# Designing a minibinder for a Longimicrobium DUF1579 protein

The target is a DUF1579 domain-containing protein from Longimicrobium.

Target sequence: MSTETQALHPFLARMVGEWTYEFQSSGGPGEPPAQFTGTESIRHLGGPWITCEGRGANPDGSMGATLMTLGYDAGRNRVSGAYIGSMMAHQWLYDGEVNASGSLLELNSEGPSYTVDGAMAKYLDTIMFDGDDHRVMTSRFQDENGAWNEFMRVDYRRVS

Starting binder: MKNVSAERIIRIFERLYGENPAYREAIEILKEKLDELGEDDPRLRWLVEIATFNMRTGSADFEFLRR

Backbone model:
Amino acid sequence: MSTETQALHPFLARMVGEWTYEFQSSGGPGEPPAQFTGTESIRHLGGPWITCEGRGANPDGSMGATLMTLGYDAGRNRVSGAYIGSMMAHQWLYDGEVNASGSLLELNSEGPSYTVDGAMAKYLDTIMFDGDDHRVMTSRFQDENGAWNEFMRVDYRRVS
Amino acid sequence: MKNVSAERIIRIFERLYGENPAYREAIEILKEKLDELGEDDPRLRWLVEIATFNMRTGSADFEFLRR
């Protein structure tokens, strides 16, 4: 097998395309379910890298923009990357791996601790394919007992 | 959101988004709602869920917090 560091990992190649996403809430007491939507354009930047550009389609006319970069480092058998968004100043730096079956990418990162001001805590984002046209991204934080707590889930569905 | 502490999520929001003027008031309202309703209240958990998505997508529509 070639050890070329410029090759696009099959998991990342599978992500390339145009996607919509939605987040659905079951609704609060006396409230109807809520639904939020947006898009993500994923492109092969070149070599081992993809860019994932996200846009929220908000009813108030506001728009959030996100950018995730992911690249596979064959020498380390690891995925590197970053995640930024227009709504926050914190840059998430990823170090992760694809599981043995090739269906799940785990991305380790660090972000603000909810208990100690100025301290960092561990976060874990995952990207899992459920067929070629459906992928799920979840975000978890690690609590003081070492347990992982999921606080975000986004379902993406391919448009093209 | 099962078993996820609403208070912990609100604290994470404060750390991530608290310097963003568009979200500061929303975070303070969520903290007031936590005190008023309690950690396990279904309305609080719903408010946190909607706020999570709005902040993540860049929306500044937080009128739902005032109802």

Every structure and outcome here is computed, and no binding measurement informs any of them.

## 1. What does E49D + M55Q do?

This mutant is predicted to be deleterious, so the starting design remains the reference. Binder Glu49 rests against the target's Phe23 and Ser25, while Met55 only grazes target Met87. The shorter Asp may lose that reach, but the mutant cannot be placed reliably enough to tell.

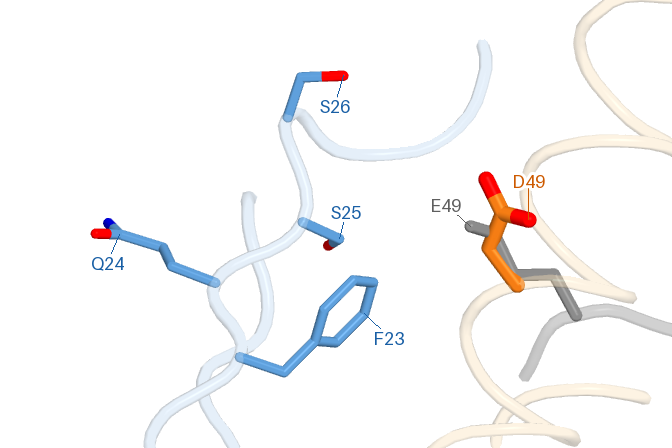
E49D beside target Phe23 and Ser25, with the old side chain gray, the new one orange and target residues blue. These views use one predicted model apiece and draw its polar contacts as dashes; a bond that most other predictions lack is treated as absent in the text.

## 2. How does I12V + Y23P fare?

The pair is computed to be favorable and becomes the reference. Val12, in the binder's first helix, keeps target Tyr114 but gives up Phe141, and Pro23 touches target Met87 as tyrosine did. The binder shifts, and its Met1 takes over from Arg8 against Tyr114 and Phe141, with Val4 also reaching Tyr114. The benefit may come from this reseating.

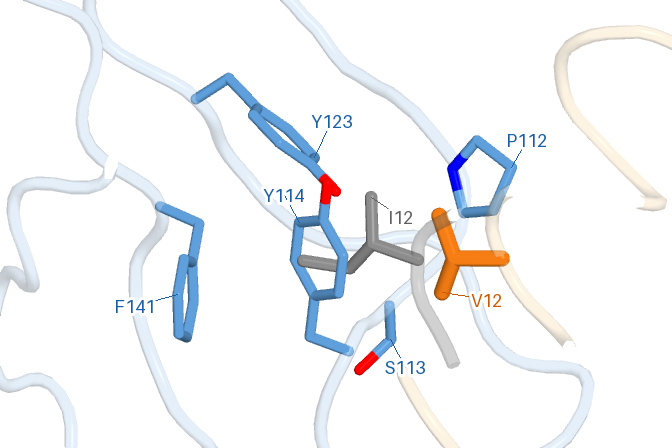
I12V near target Tyr114 and Phe141.

## 3. What about I9L + R43E + I50T?

The effect is predicted to be strongly deleterious, and the reference stands. In the reference, Ile9 lies against target Tyr114, Ile50 covers target Phe36, and Arg43 forms a salt bridge with target Glu31. The mutant has no dependable pose, though an acid facing Glu31 and a polar group beside Phe36 are plausible liabilities.

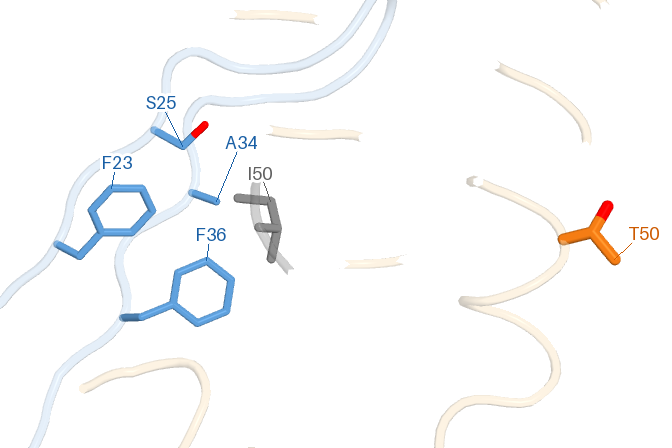
I50T near target Phe23 and Phe36, with the mutant overlaid on the reference pose.

## 4. What follows from V12F + E49L?

This mutant is predicted to bind much more weakly and is dropped. Phe12 extends beyond target Tyr114 to Pro112 and Ser113, and Leu49 firms up a faint contact with target Phe23. However, binder Val4 leaves Tyr114 and Leu16 loses a backbone hydrogen bond to target His90. The ring may disturb how the first helix sits.

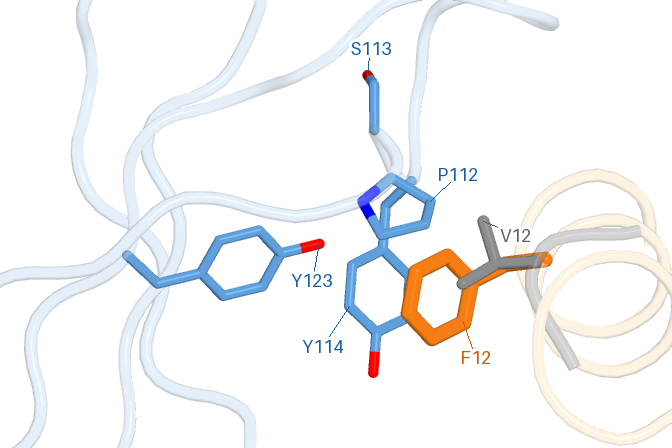
V12F beside target Pro112, Ser113 and Tyr114.

## 5. Where does R11K + N20F + F64V lead?

The combination is predicted to be beneficial, giving a new reference. Phe20, in the loop after the first helix, trades asparagine's hydrogen bond to the target's Ser86 backbone for broader contact across Met87, Met88 and Ala89. Lys11 keeps the salt bridge to target Asp117, and position 64 has no lasting contact either way. An aromatic ring suits that nonpolar loop, although its contribution is not isolated.

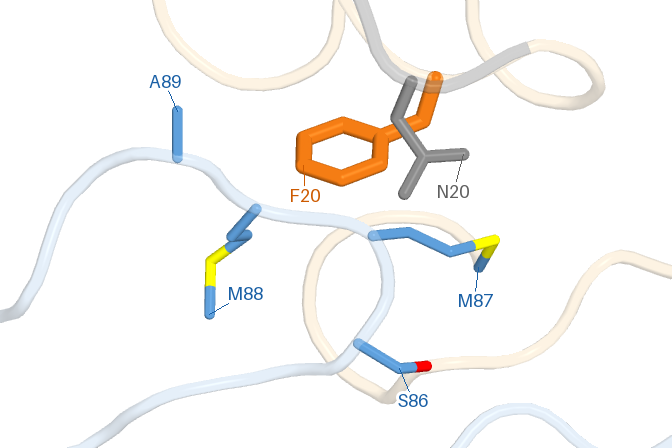
N20F at the target loop from Ser86 to Ala89.

## 6. What happens with R8I + R15Y?

The result is computed to be highly unfavorable, leaving the reference unchanged. Binder Arg8 pairs with target Asp117 and hydrogen-bonds to the Ser113 backbone, while Arg15 leans on target Pro112. Isoleucine can make neither polar interaction, but with no trustworthy pose the cause remains uncertain.

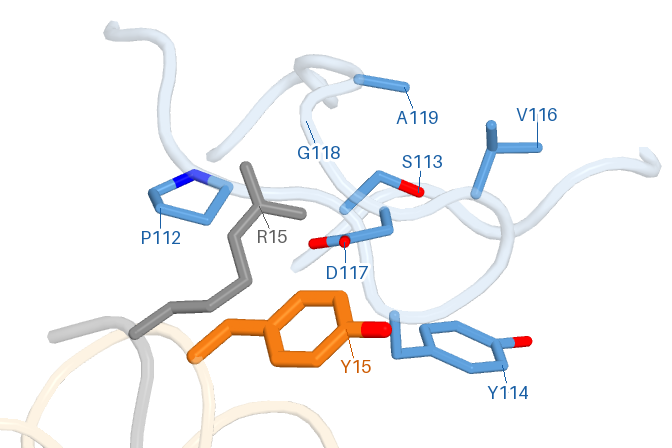
R15Y near target Pro112 and Asp117.

## 7. How does F20K + F53N compare?

Predicted binding is far weaker, so neither change is kept. Lys20 only brushes the target loop that phenylalanine covered. In the third helix, Phe53 spans the target's Tyr21, Phe23, Phe36, Met152 and Val154, whereas Asn53 retains only Phe23. Both changes put polar groups against greasy surfaces, which probably explains the loss.

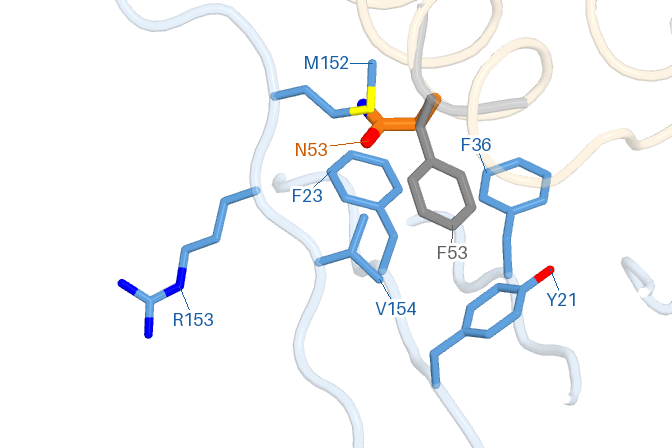
F53N among target Tyr21, Phe23, Phe36, Met152 and Val154.

## 8. What does R8H + K11R bring?

This pair is predicted to be deleterious and is set aside. Arg11 preserves the salt bridge to target Asp117, but His8 loses arginine's bonds to Asp117 and Ser113 and merely skims Tyr114 and Thr115. Position 8 therefore looks the likelier cause.

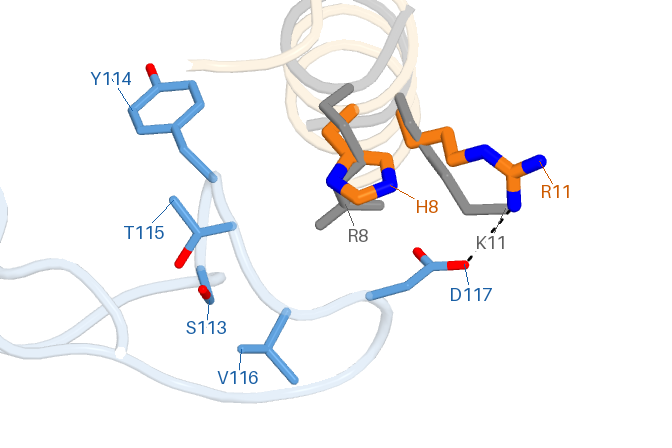
R8H + K11R along the target loop from Ser113 to Asp117.

## 9. And V12F + F20M?

The mutant is computed to be unfavorable, and the reference holds. Phe12 again spreads onto target Pro112 and Ser113, and binder Val4 again leaves Tyr114. Met20 keeps target Met87 but lets go of Met88 and Ala89, suggesting that a flexible chain covers this loop less well than a ring.

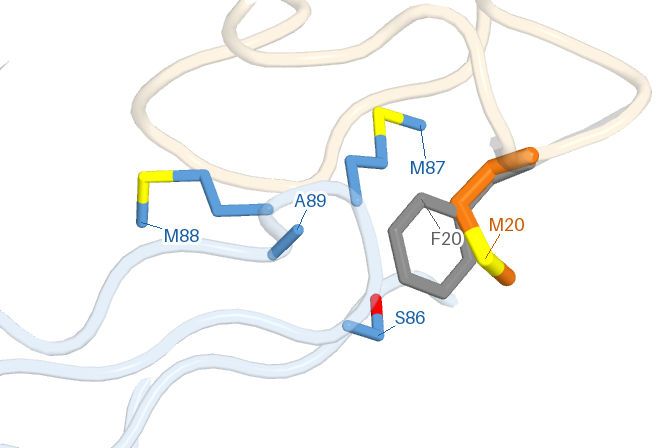
F20M beside target Met87, Met88 and Ala89.

## 10. What comes of R8Q + E19D?

This mutant is predicted to bind more tightly and takes over as the reference. Gln8 gives up the salt bridge to target Asp117, yet keeps the hydrogen bond to the Ser113 backbone and lies against Tyr114 and Asp117. Asp19 loses only a glancing contact with target Ala89. Hydrogen-bonding reach, which isoleucine lacks and histidine has less of, may matter more than charge at position 8.

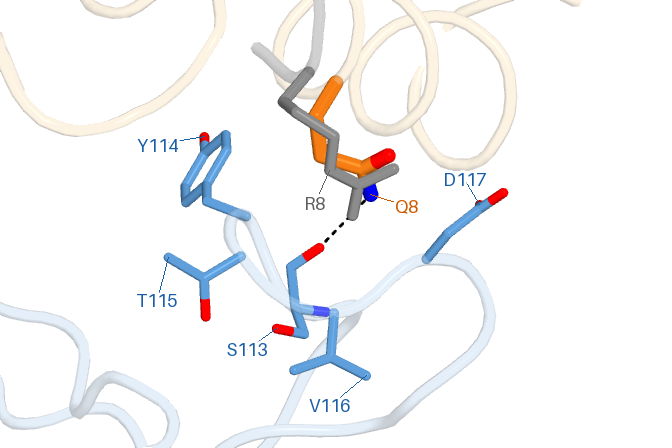
R8Q near target Ser113, Tyr114 and Asp117.

## 11. What is the effect of K11R + F13L?

The changes are predicted to be beneficial and are carried forward. Arg11 keeps the salt bridge to target Asp117, presses against that residue and adds a hydrogen bond to the Tyr114 backbone. Binder Gln8 moves its own bond from Ser113 to Tyr114, and Leu13 drops a marginal Tyr114 contact. Arginine's branched tip plausibly helps by engaging acid and backbone together.

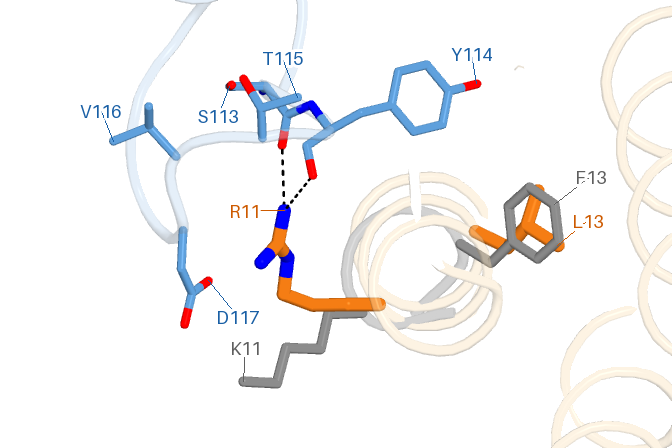
K11R + F13L near target Tyr114 and Asp117.

## 12. How does V12I + Y17I + T52A turn out?

It is computed to be strongly unfavorable and goes no further. Ile12 adds target Phe141 and Phe151, but binder Met1 and Val4 come off Tyr114. Ile17 largely loses tyrosine's contact with target Met88, and Ala52 scarcely reaches Phe151, which threonine touched. Any of these losses could outweigh the added contact.

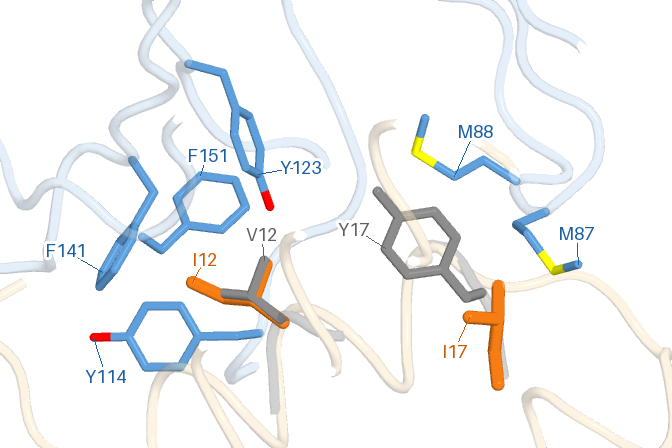
V12I + Y17I near target Tyr114, Phe141 and Met88, with the reference overlaid on the mutant's pose.

## 13. What does V12I + F20N + P23Y do?

Restoring these starting residues is predicted to weaken binding greatly, so the reference stays. Asn20 swaps broad coverage of the target loop for a hydrogen bond to the Met87 backbone, and Tyr23 touches Met87 as proline did. The binder shifts, with Ile12 reaching target Phe141 while Met1 and Val4 leave Tyr114. This echoes the previous mutant and hints that isoleucine seats the helix less well.

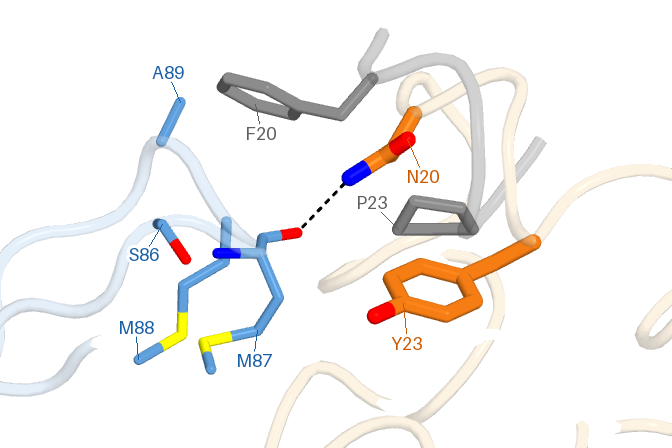
F20N + P23Y at target Ser86 to Ala89.

## 14. What about R11A + R43H + I50Y?

A large deleterious effect is predicted, and none of the changes is retained. Ala11 touches target Tyr114 but cannot bond to its backbone or to Asp117. His43 stays against target Glu31 without the salt bridge, and Tyr50 contacts target Phe23 in place of Phe36. Losing both charge pairs is a likely contributor.

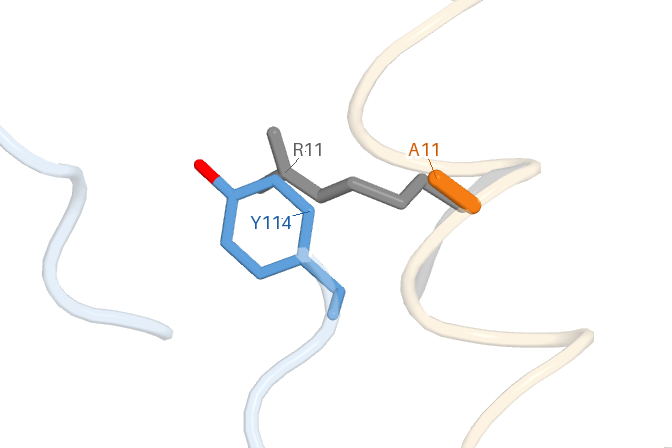
R11A beside target Tyr114, with the reference overlaid on the mutant's pose.

## 15. Where does F20N + E49Q + T57F land?

This mutant is predicted to be neutral and does not replace the reference. Asn20 hydrogen-bonds to the target's Ser86 backbone but gives up Met88 and Ala89, while Gln49 keeps target Phe23. Phe57 reaches beyond threonine's partner, target Tyr21, to Met137, Met152 and Val154. A gain there may offset a loss at position 20.

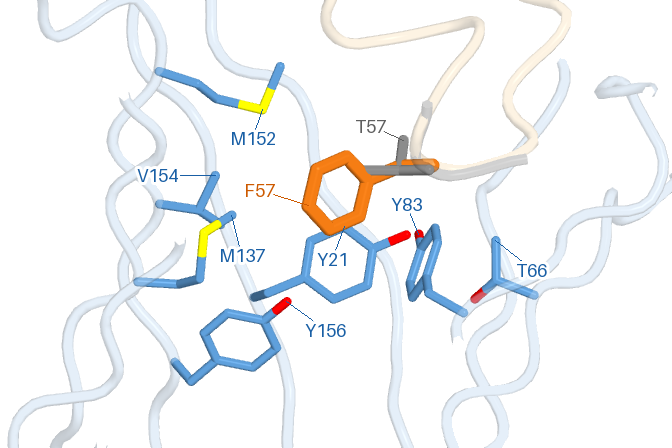
T57F among target Tyr21, Met137, Met152 and Val154.

## 16. How does V48A + F53I + N54L fare?

The trio is computed to be favorable and becomes the reference. Ile53 covers less than phenylalanine but holds target Phe23 and Met152. Leu54 settles against target Phe23 and Phe36, where asparagine hardly touched, and position 48 stays clear of the target. Two neighboring aliphatic side chains may fit this aromatic surface better than a ring and an amide.

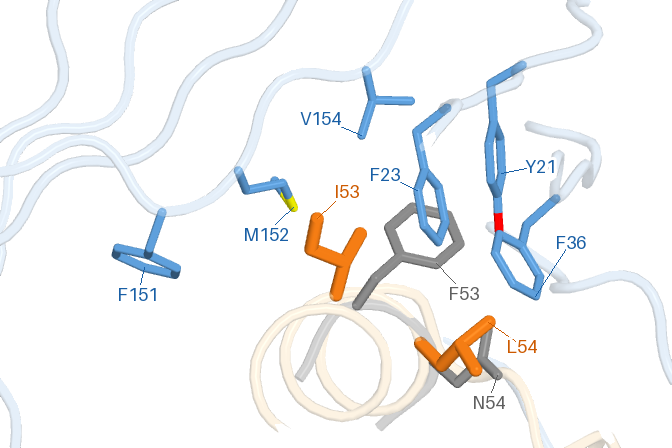
F53I + N54L against target Phe23, Phe36 and Met152.

## 17. What follows from R43I + S59M?

The predicted effect is neutral, so the reference is kept. Ile43 exchanges the salt bridge to target Glu31 for contact with Pro29. Met59 reaches target Tyr21, Phe36 and Thr37, where serine only skirted nearby residues, but binder Trp46 loses its hydrogen bond to target Ser25. The gains and losses appear to cancel.

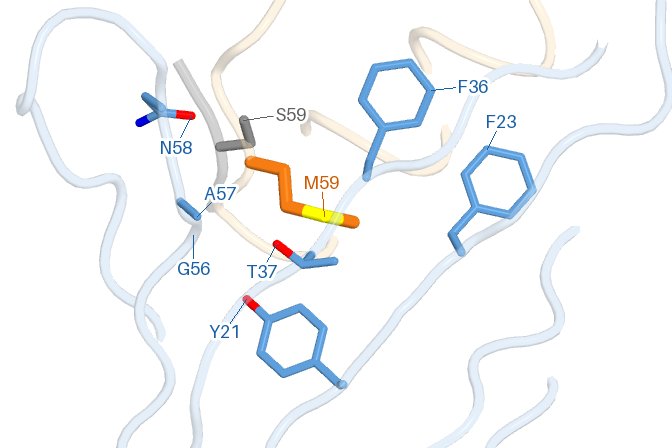
S59M near target Tyr21, Phe36 and Thr37.

## 18. What happens with V12E + P23D + S59A?

This mutant is predicted to be severely deleterious and is discarded. Acids replace the nonpolar residues that meet target Tyr114 and Met87, while Ala59 replaces a serine with only faint contacts. Burying charge would be costly, though no reliable pose emerges to support that explanation.

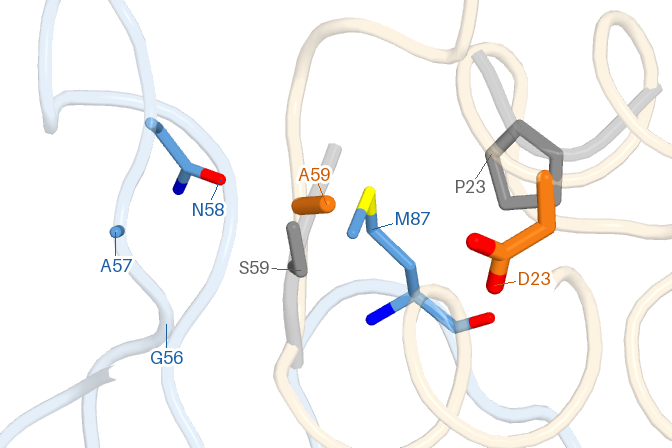
S59A + P23D near target Asn58 and Met87, with the mutant overlaid on the reference pose.

## What does this target want from a binder?

The best design overall is mutant 16, which has a confidently modelled interface and is predicted to bind far more tightly than the start.

Final binder: MKNVSAEQIIRVLERLYGDFPAPREAIEILKEKLDELGEDDPRLRWLAEIATILMRTGSADFEVLRR

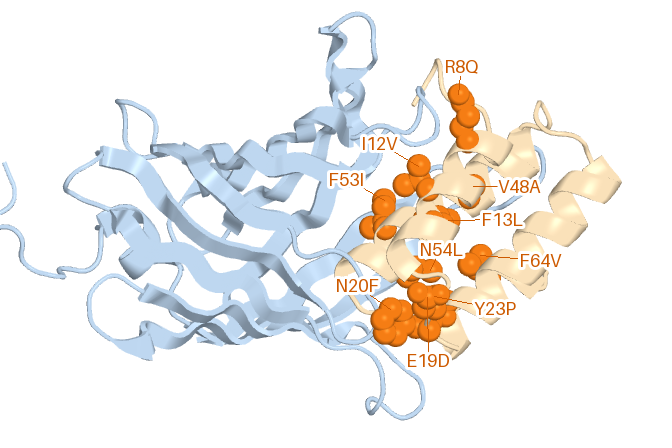
The final complex, with the target pale blue, the binder pale orange and side chains that differ from the start as orange spheres.

Because the changes came in groups, each position's preference is an inference. Around target Tyr114, the predictions favor a compact Val12, with binder Met1, Val4 and Ile9 also against the ring. Gln8 and Arg11 supply hydrogen bonds to the target backbone, and Arg11 pairs with Asp117. Along the target's Met87 to Ala89 loop, the predictions favor aromatic Phe20, supported by Tyr17 and nonpolar Pro23, with Leu16 next door against target His90 and Trp92.

On the target's strands, they favor hydrophobic Ile50, Ile53 and Leu54 over Phe23, Phe36 and Met152. Binder Trp46 at target Ser25 and Arg56 at target Asp125 also carry the interface, although neither is varied. Arg43 pairs with target Glu31, but that bridge seems replaceable when other contacts compensate, and positions 57 and 59 appear to have room for larger nonpolar residues.

The predictions argue against anything larger than valine at binder position 12, side chains at 8 and 11 that cannot reach or bond to the Tyr114 loop, charges at 12, 20 and 23, and polar residues at 50 and 53.